The target is a Knr4/Smi1-like domain-containing protein from Pseudomonadota.

Target sequence: MDSMNIEALKQILQSWINEGYAEGELSVEPEWYVLWHPEEIEEINRDYQLPEYAPGFLTFGGNGGGELLVVNDVGEVFYLPSIGMAPDTAIKIASNLQEFKEYMQ

Starting minibinder sequence: SNLSPEERKKRQKLYIGFHKFVRDLEEKYNQGDEEGMEKLLKELAASEDLKEFYRSDKKVREEFEAVMERNKESGFYEYLQRAKKILQ

Folding the sequences together gives this model.
Amino acid sequence: MDSMNIEALKQILQSWINEGYAEGELSVEPEWYVLWHPEEIEEINRDYQLPEYAPGFLTFGGNGGGELLVVNDVGEVFYLPSIGMAPDTAIKIASNLQEFKEYMQ
Amino acid sequence: SNLSPEERKKRQKLYIGFHKFVRDLEEKYNQGDEEGMEKLLKELAASEDLKEFYRSDKKVREEFEAVMERNKESGFYEYLQRAKKILQ
């Protein structure tokens, strides 16, 4: 099974930005979203060291505070705490990015 | 209302700094590296930016408390308590 990868995520983020999504209310927890720019997500994932501390997850945004929006290897969407992140701290919020998009206002 | 892009990036780097501190402290704990843990706690005490952020940001305090709660039955807990005292 192919993993969700950084290039696919960049294309999805670019598409959402082209539709006018950048930041706004989210109808589920964590209640707000701020999308990373496609050119930033490689650096942001490295800076948080997700491959080491939350393996199998990629961050594509945050809530403007303490939570990260992430997608796992199979395209499921969660949020994670920025501090002390680990796979078992992830809380699922959508089955895929298309479903997550429906929560963005 | 909302933070400027520059303010969001500054907050992001401070969250990254806290994440790295907690992770590095736990790594030193798991290695039995007491000198490494003491050095990290001293560096935290010298970090005015992280201390000010902790004191002013409710979310960072909540996330740190969640880390402490997850570790309450571990010997790592006492080092997290020491870090909290430094940050308060």
């Amino acid at each position: 099974m192919d993993s969700m990868n950084i290039e696919a995520l960049k294309q999805i983020l670019q598409s959402w930005i082209n539709e006018g999504y950048a930041e706004g209310e989210l109808s589920v927890e964590p209640e707000w979203y701020v999308l990373w720019h496609p050119e930033e997500i490689e650096e942001i994932n490295r800076d948080y060291q997700l491959p080491e501390y939350a393996p199998g997850f990629l961050t594509f945004g945050g809530n403007g505070g303490g939570e990260l929006l992430v997608v796992n290897d199979v395209g499921e969407v969660f949020y994670l705490p920025s501090i002390g992140m680990a796979p078992d701290t992830a809380i699922k919020i959508a089955s895929n990015l298309q479903e997550f998009k429906e929560y963005m206002q | 209302s909302n933070l400027s892009p520059e303010e969001r990036k500054k907050r992001q780097k401070l969250y990254i700094g806290f994440h790295k501190f907690v992770r590095d402290l736990e790594e030193k704990y798991n290695q039995g590296d007491e000198e490494g843990m003491e050095k990290l706690l001293k560096e935290l005490a010298a970090s005015e930016d992280l201390k000010e952020f902790y004191r002013s940001d409710k979310k960072v305090r909540e996330e740190f408390e969640a880390v402490m709660e997850r570790n309450k039955e571990s010997g790592f807990y006492e080092y997290l308590q020491r870090a909290k005292k430094i940050l308060q």

All the structures and binding effects described here are computed predictions, not laboratory measurements.

What does I16R, in the binder's first helix, do to the starting design? Predicted affinity is lower. Binder Ile16 rests against the target's Asp47 and Tyr48, and with arginine there the binder cannot be placed reliably. A nearby aspartate might seem to invite a positive charge, but the site probably prefers a compact, nonpolar side chain. The starting design remains the baseline.

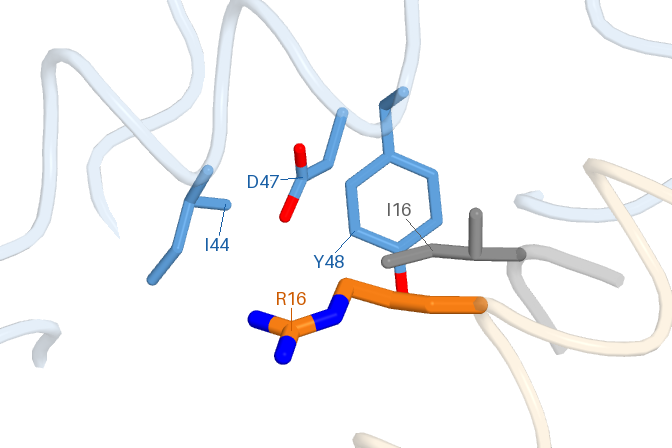
I16R beside target Ile44, Asp47 and Tyr48, with the old side chain in gray, the new one in orange and target residues in blue. In every panel, a dashed line is a polar contact in that particular model; the text counts only contacts that most of the models share.

How does the charge reversal R82E in the binder's fifth helix fare? Predicted affinity is about the same, and the mutation is not kept. Neither side chain makes a lasting contact with the target, which likely explains the indifference.

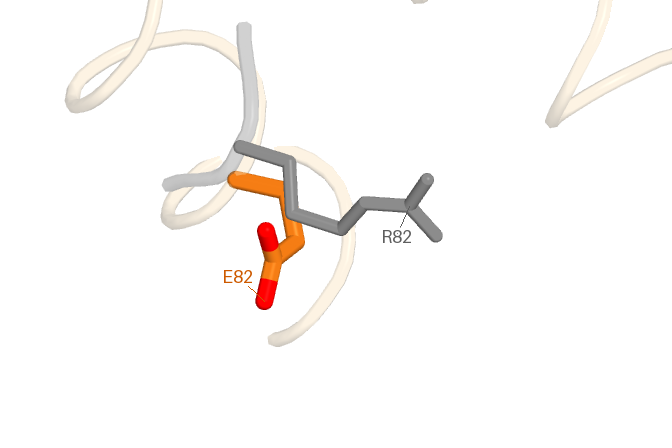
R82E, with no target residue close enough to draw.

What if E27H in the first helix is paired with E63Y in the fourth? The pair is predicted to destabilize the complex and is dropped. In the baseline, binder Glu27 hydrogen-bonds to target Tyr53, and binder Glu63 to the backbone of target Ser82 and Ile83. Each also lies near a negative target residue, Glu52 and Glu67 respectively. Although this candidate removes both like-charge pairings, it has no dependable bound arrangement. Tyrosine may be too bulky at 63, but neither mutation can be blamed alone.

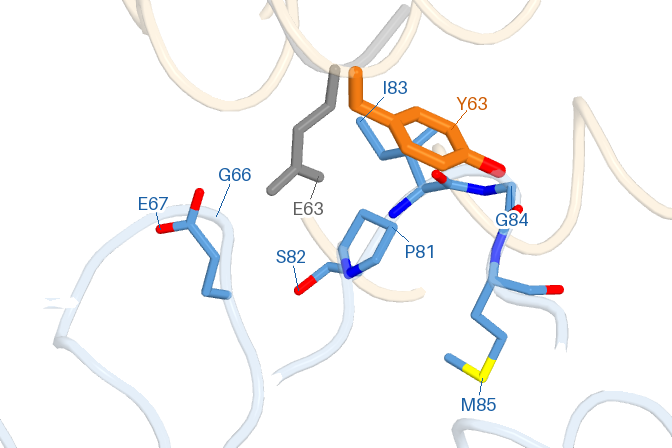
E63Y, with the candidate laid onto the earlier design's pose, among target Gly66, Glu67 and Pro81 through Met85.

Does shortening a side chain with I16V matter? Predicted affinity is essentially unchanged, so isoleucine stays. Valine still meets target Asp47 and Tyr48, and binder Tyr15 gains a contact with that same tyrosine. Either branched, nonpolar residue appears adequate here.

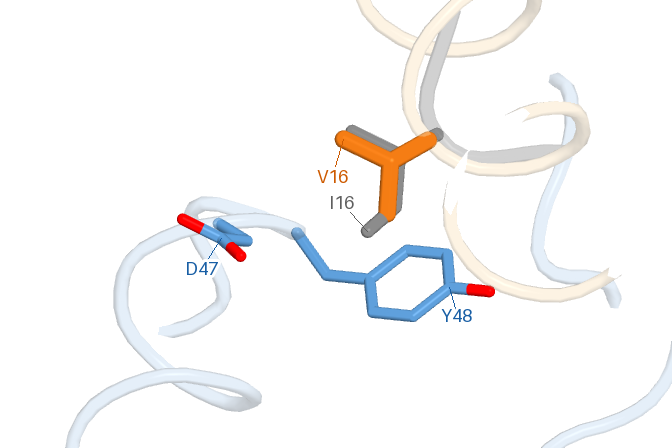
I16V next to target Asp47 and Tyr48.

What comes of R23M, farther along the first helix? The predicted effect is neutral, and the baseline stands. Methionine preserves arginine's contact with target Tyr53 and also reaches Gly84, while binder His19 picks up target Ser82. A positive charge therefore seems unnecessary at position 23.

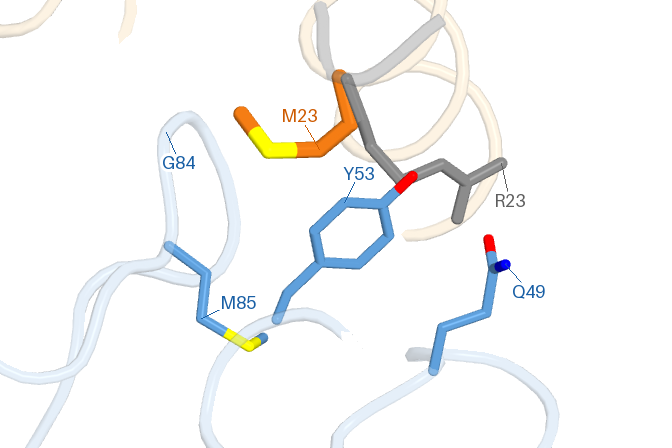
R23M with target Gln49, Tyr53, Gly84 and Met85.

How do H19L and R23Y, a helical turn apart, behave together? Their predicted effect is negative, and neither is retained. Binder His19 hydrogen-bonds to the backbone of target Tyr48 and lies against Tyr53 and Met85, with binder Arg23 also touching Tyr53. Leucine's side chain cannot form such a bond, which could matter, but the new complex is too uncertain to inspect and the two effects cannot be separated.

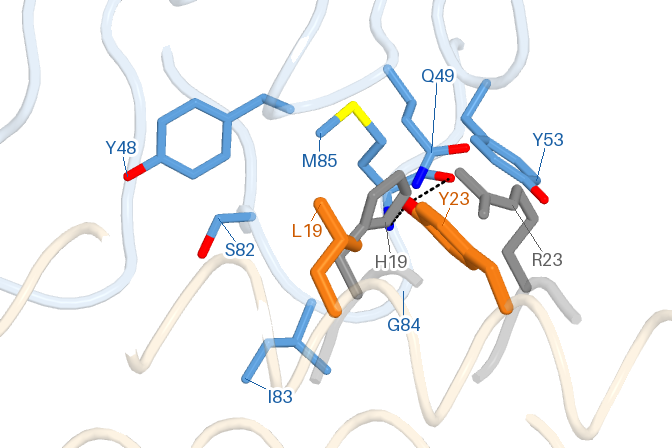
H19L and R23Y amid target Tyr48, Gln49, Tyr53 and Ser82 through Met85.

And H19Y on its own? Predicted affinity is lower, so histidine stays. Again the binder finds no well-defined placement. Tyrosine is aromatic and can hydrogen-bond, like histidine, so its greater length may be the difficulty in the space by target Tyr48, Tyr53 and Met85.

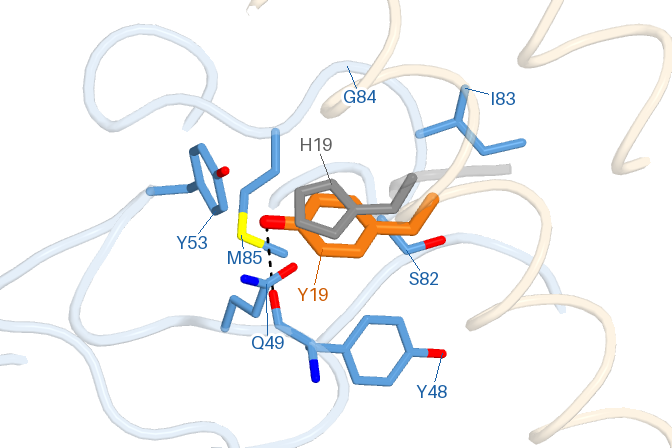
H19Y amid target Tyr48, Gln49, Tyr53 and Ser82 through Met85.

What happens when K59E reverses a charge in the fourth helix? Predicted affinity hardly moves, and lysine is retained. Its salt bridge to target Glu67 gives way to a hydrogen bond with the Gly66 backbone, and binder Glu63 gains a bond to target Ser82. Meanwhile binder Lys9 loses its salt bridge to target Glu40, binder Val60 its contact with target Ile83, and binder Arg70 its bond to target Gly84. Either the changes offset one another or these contacts contribute little.

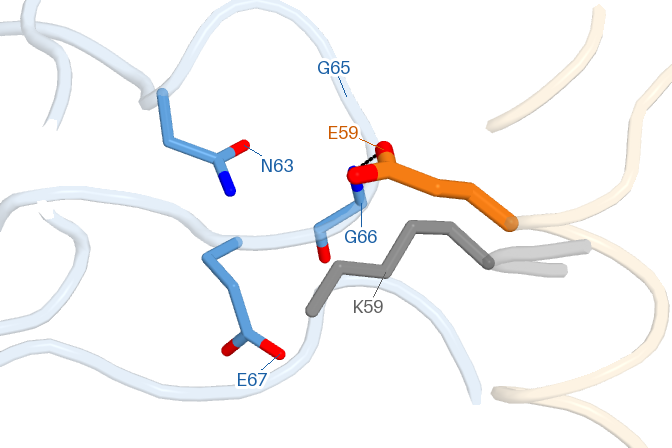
K59E near target Asn63, Gly65, Gly66 and Glu67.

Does N2I, in the loop at the binder's N-terminus, make a difference? The predicted effect is negligible, and the mutation is left behind. Asparagine has no persistent target contact and isoleucine only grazes target Glu23, probably burying too little surface to count.

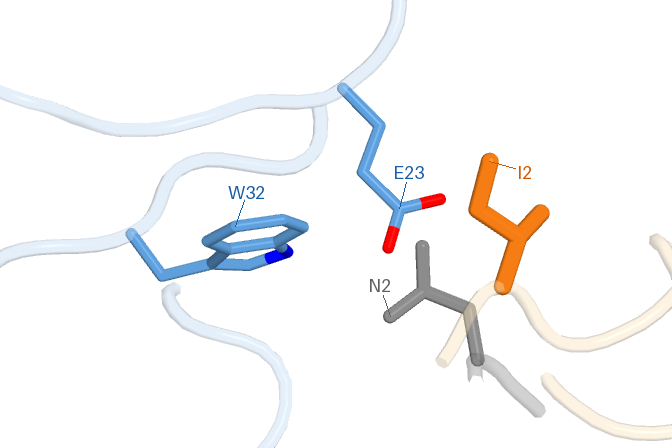
N2I with target Glu23 and Trp32.

What about E63Q in the fourth helix? It is predicted to stabilize the complex, and this candidate becomes the baseline. Glutamine still leans on target Pro81 and Ile83, and it hydrogen-bonds to the backbone of Gly66 and Ile83, where glutamate used Ser82 and Ile83. The amide is similar in size but carries no charge near target Glu67 and can donate hydrogen bonds as well as accept them. Both properties plausibly suit this site.

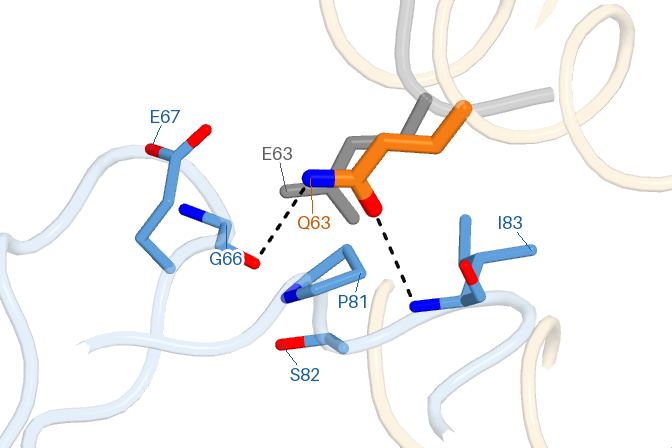
E63Q among target Gly66, Glu67, Pro81, Ser82 and Ile83.

How does this baseline respond to F18L and R23H, both in the first helix? Predicted affinity is higher, and both mutations are carried forward. Binder Leu18 touches target Ile83, as phenylalanine does. Binder His23 keeps target Tyr53 but lacks the Gly84 contact and Met85 backbone bond that arginine makes in the E63Q baseline, and binder His19 loses contact with target Tyr48. These changes do not explain the gain, and neither mutation can take sole credit.

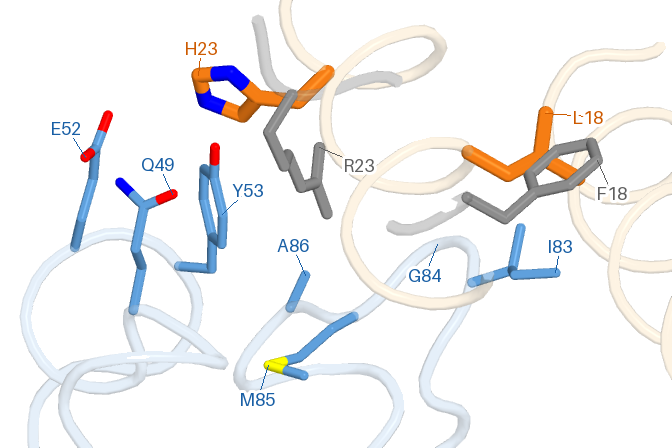
F18L and R23H with target Gln49, Glu52, Tyr53 and Ile83 through Ala86.

What follows if H23L replaces that histidine? The predicted effect is negative, so binder His23 remains. Both side chains sit against target Tyr53, leaving no obvious cause in the contacts. Since methionine is tolerated in the starting design, nonpolar character alone is an unlikely explanation; leucine's branched shape may fit less well.

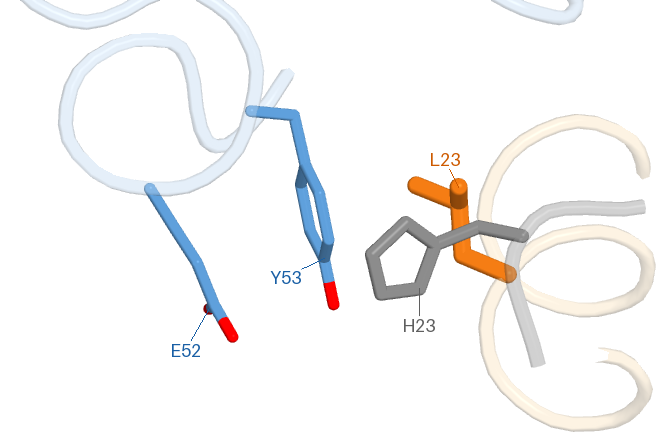
H23L beside target Glu52 and Tyr53.

What does Q63E do now that the first helix has changed? Predicted affinity is lower, and glutamine is kept. Glutamate again bonds to the backbone of target Ser82 and Ile83 and gives up the bond to Gly66, although binder Tyr15 gains one there. This second comparison supports the inference that the site prefers a neutral amide to a carboxylate.

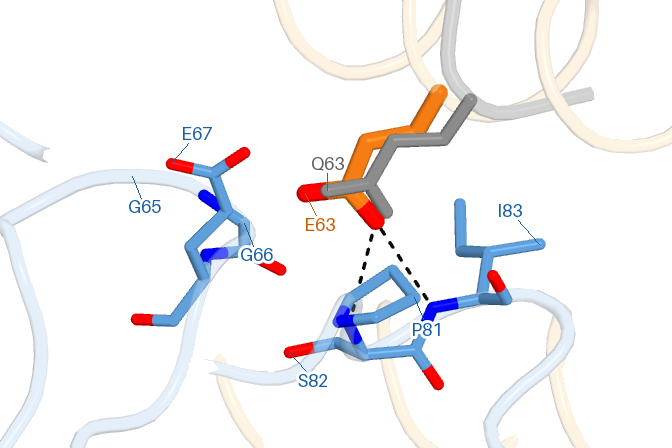
Q63E among target Gly65 through Glu67 and Pro81 through Ile83.

How does the larger side chain of V22F fare in the first helix? It is predicted to destabilize the complex and is set aside. Binder Val22 just brushes target Ile83, whereas phenylalanine holds no consistent contact. The ring might disturb the binder's own packing, though the contacts do not establish this.

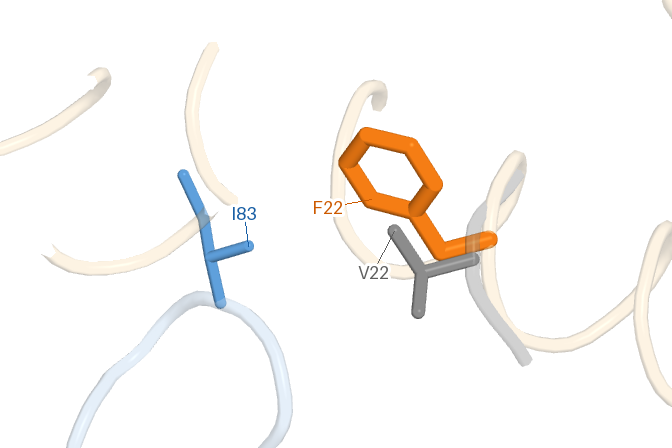
V22F with target Ile83.

What is the result of H19N in the same helix? Predicted affinity is much higher, making this candidate the baseline. In the preceding baseline, binder His19 already hydrogen-bonds to the backbone of target Gly84 and Met85. Asparagine keeps those bonds and the packing against Ser82 and Ile83, but no longer presses on Tyr53, Gly84 or Met85. Binder His23 also gains a bond to the target's Met85 backbone. The smaller amide probably satisfies this loop with less crowding, letting its neighbor engage too.

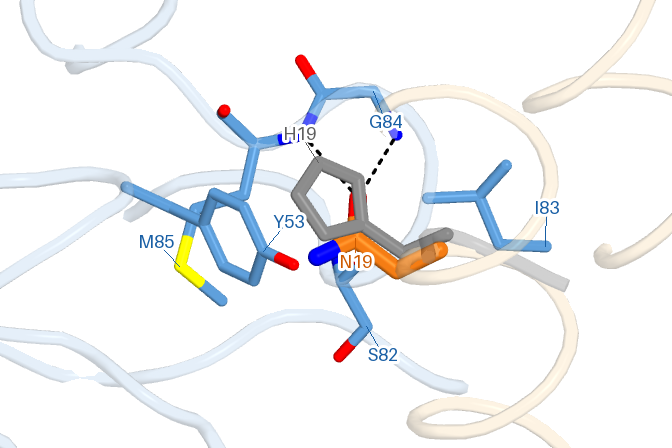
H19N against target Tyr53 and Ser82 through Met85.

What if N19W puts tryptophan there instead? The predicted effect is negative, and asparagine stays. The ring lies against target Tyr53, Ile83, Gly84 and Met85, and binder Lys59 and Val60 gain contacts with target Glu67 and Ile83, respectively. However, binder positions 19 and 23 lose their hydrogen bonds to the loop backbone, and binder Ser1 leaves target Trp32. Broader packing apparently cannot replace well-placed polar bonds here.

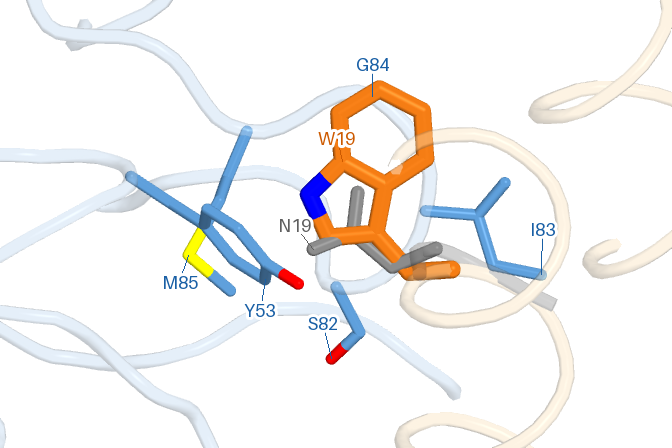
N19W against target Tyr53 and Ser82 through Met85.

Does M37A in the binder's second helix change anything? Predicted affinity stays level, and the baseline is retained. Neither methionine nor alanine engages the target in a sustained way, consistent with a position outside the interface.

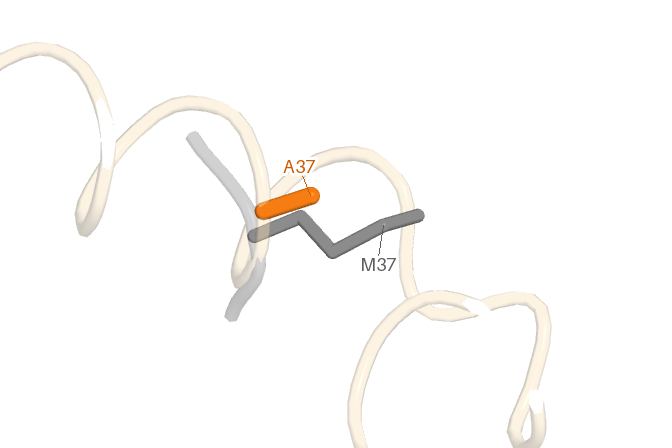
M37A, with no target residue near enough to show.

The best design in this ranked series carries F18L, H19N, R23H and E63Q. Its predicted affinity is far higher than that of the starting design, and its interface is modelled with confidence.

Final sequence: SNLSPEERKKRQKLYIGLNKFVHDLEEKYNQGDEEGMEKLLKELAASEDLKEFYRSDKKVREQFEAVMERNKESGFYEYLQRAKKILQ

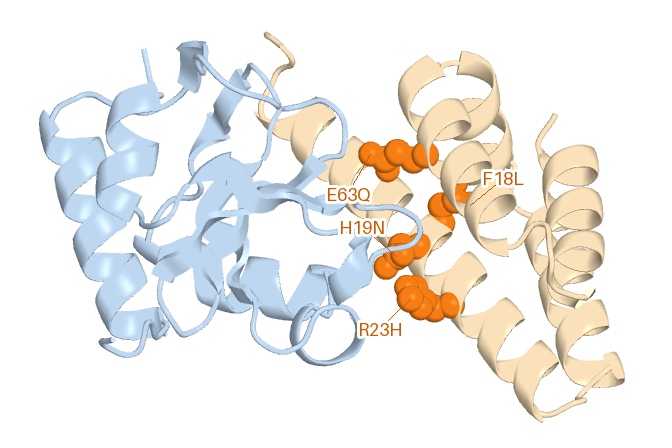
The whole final complex, with the target in pale blue, the binder in pale orange and side chains that differ from the start as orange spheres.

The predictions favor a binder that grips the target's Ser82 to Met85 loop, surrounding the Ile83 side chain while hydrogen-bonding to the backbone. Binder Tyr15, Leu18 and Val67 supply aromatic and aliphatic packing around that isoleucine. The clearest preferences are for neutral amides: a small asparagine at binder position 19, bonded to target Gly84 and Met85, and glutamine at 63, bonded to target Gly66 and Ile83. Binder His23, favored in combination with Leu18, links target Tyr53 and the Met85 backbone, while binder Tyr15 and Arg70 add bonds to the backbone of target Gly65 and Gly84, respectively.

Beyond the loop, the predictions favor isoleucine or valine at binder position 16, against target Asp47 and Tyr48. Binder Gln12 also meets that tyrosine and binder Arg8 forms a salt bridge with target Glu23, though neither is varied here. The substitutions to avoid are tyrosine or tryptophan at 19, arginine at 16, phenylalanine at 22, leucine at 23 and glutamate at 63. Those tried at binder positions 2, 37, 59 and 82 make little difference to predicted affinity.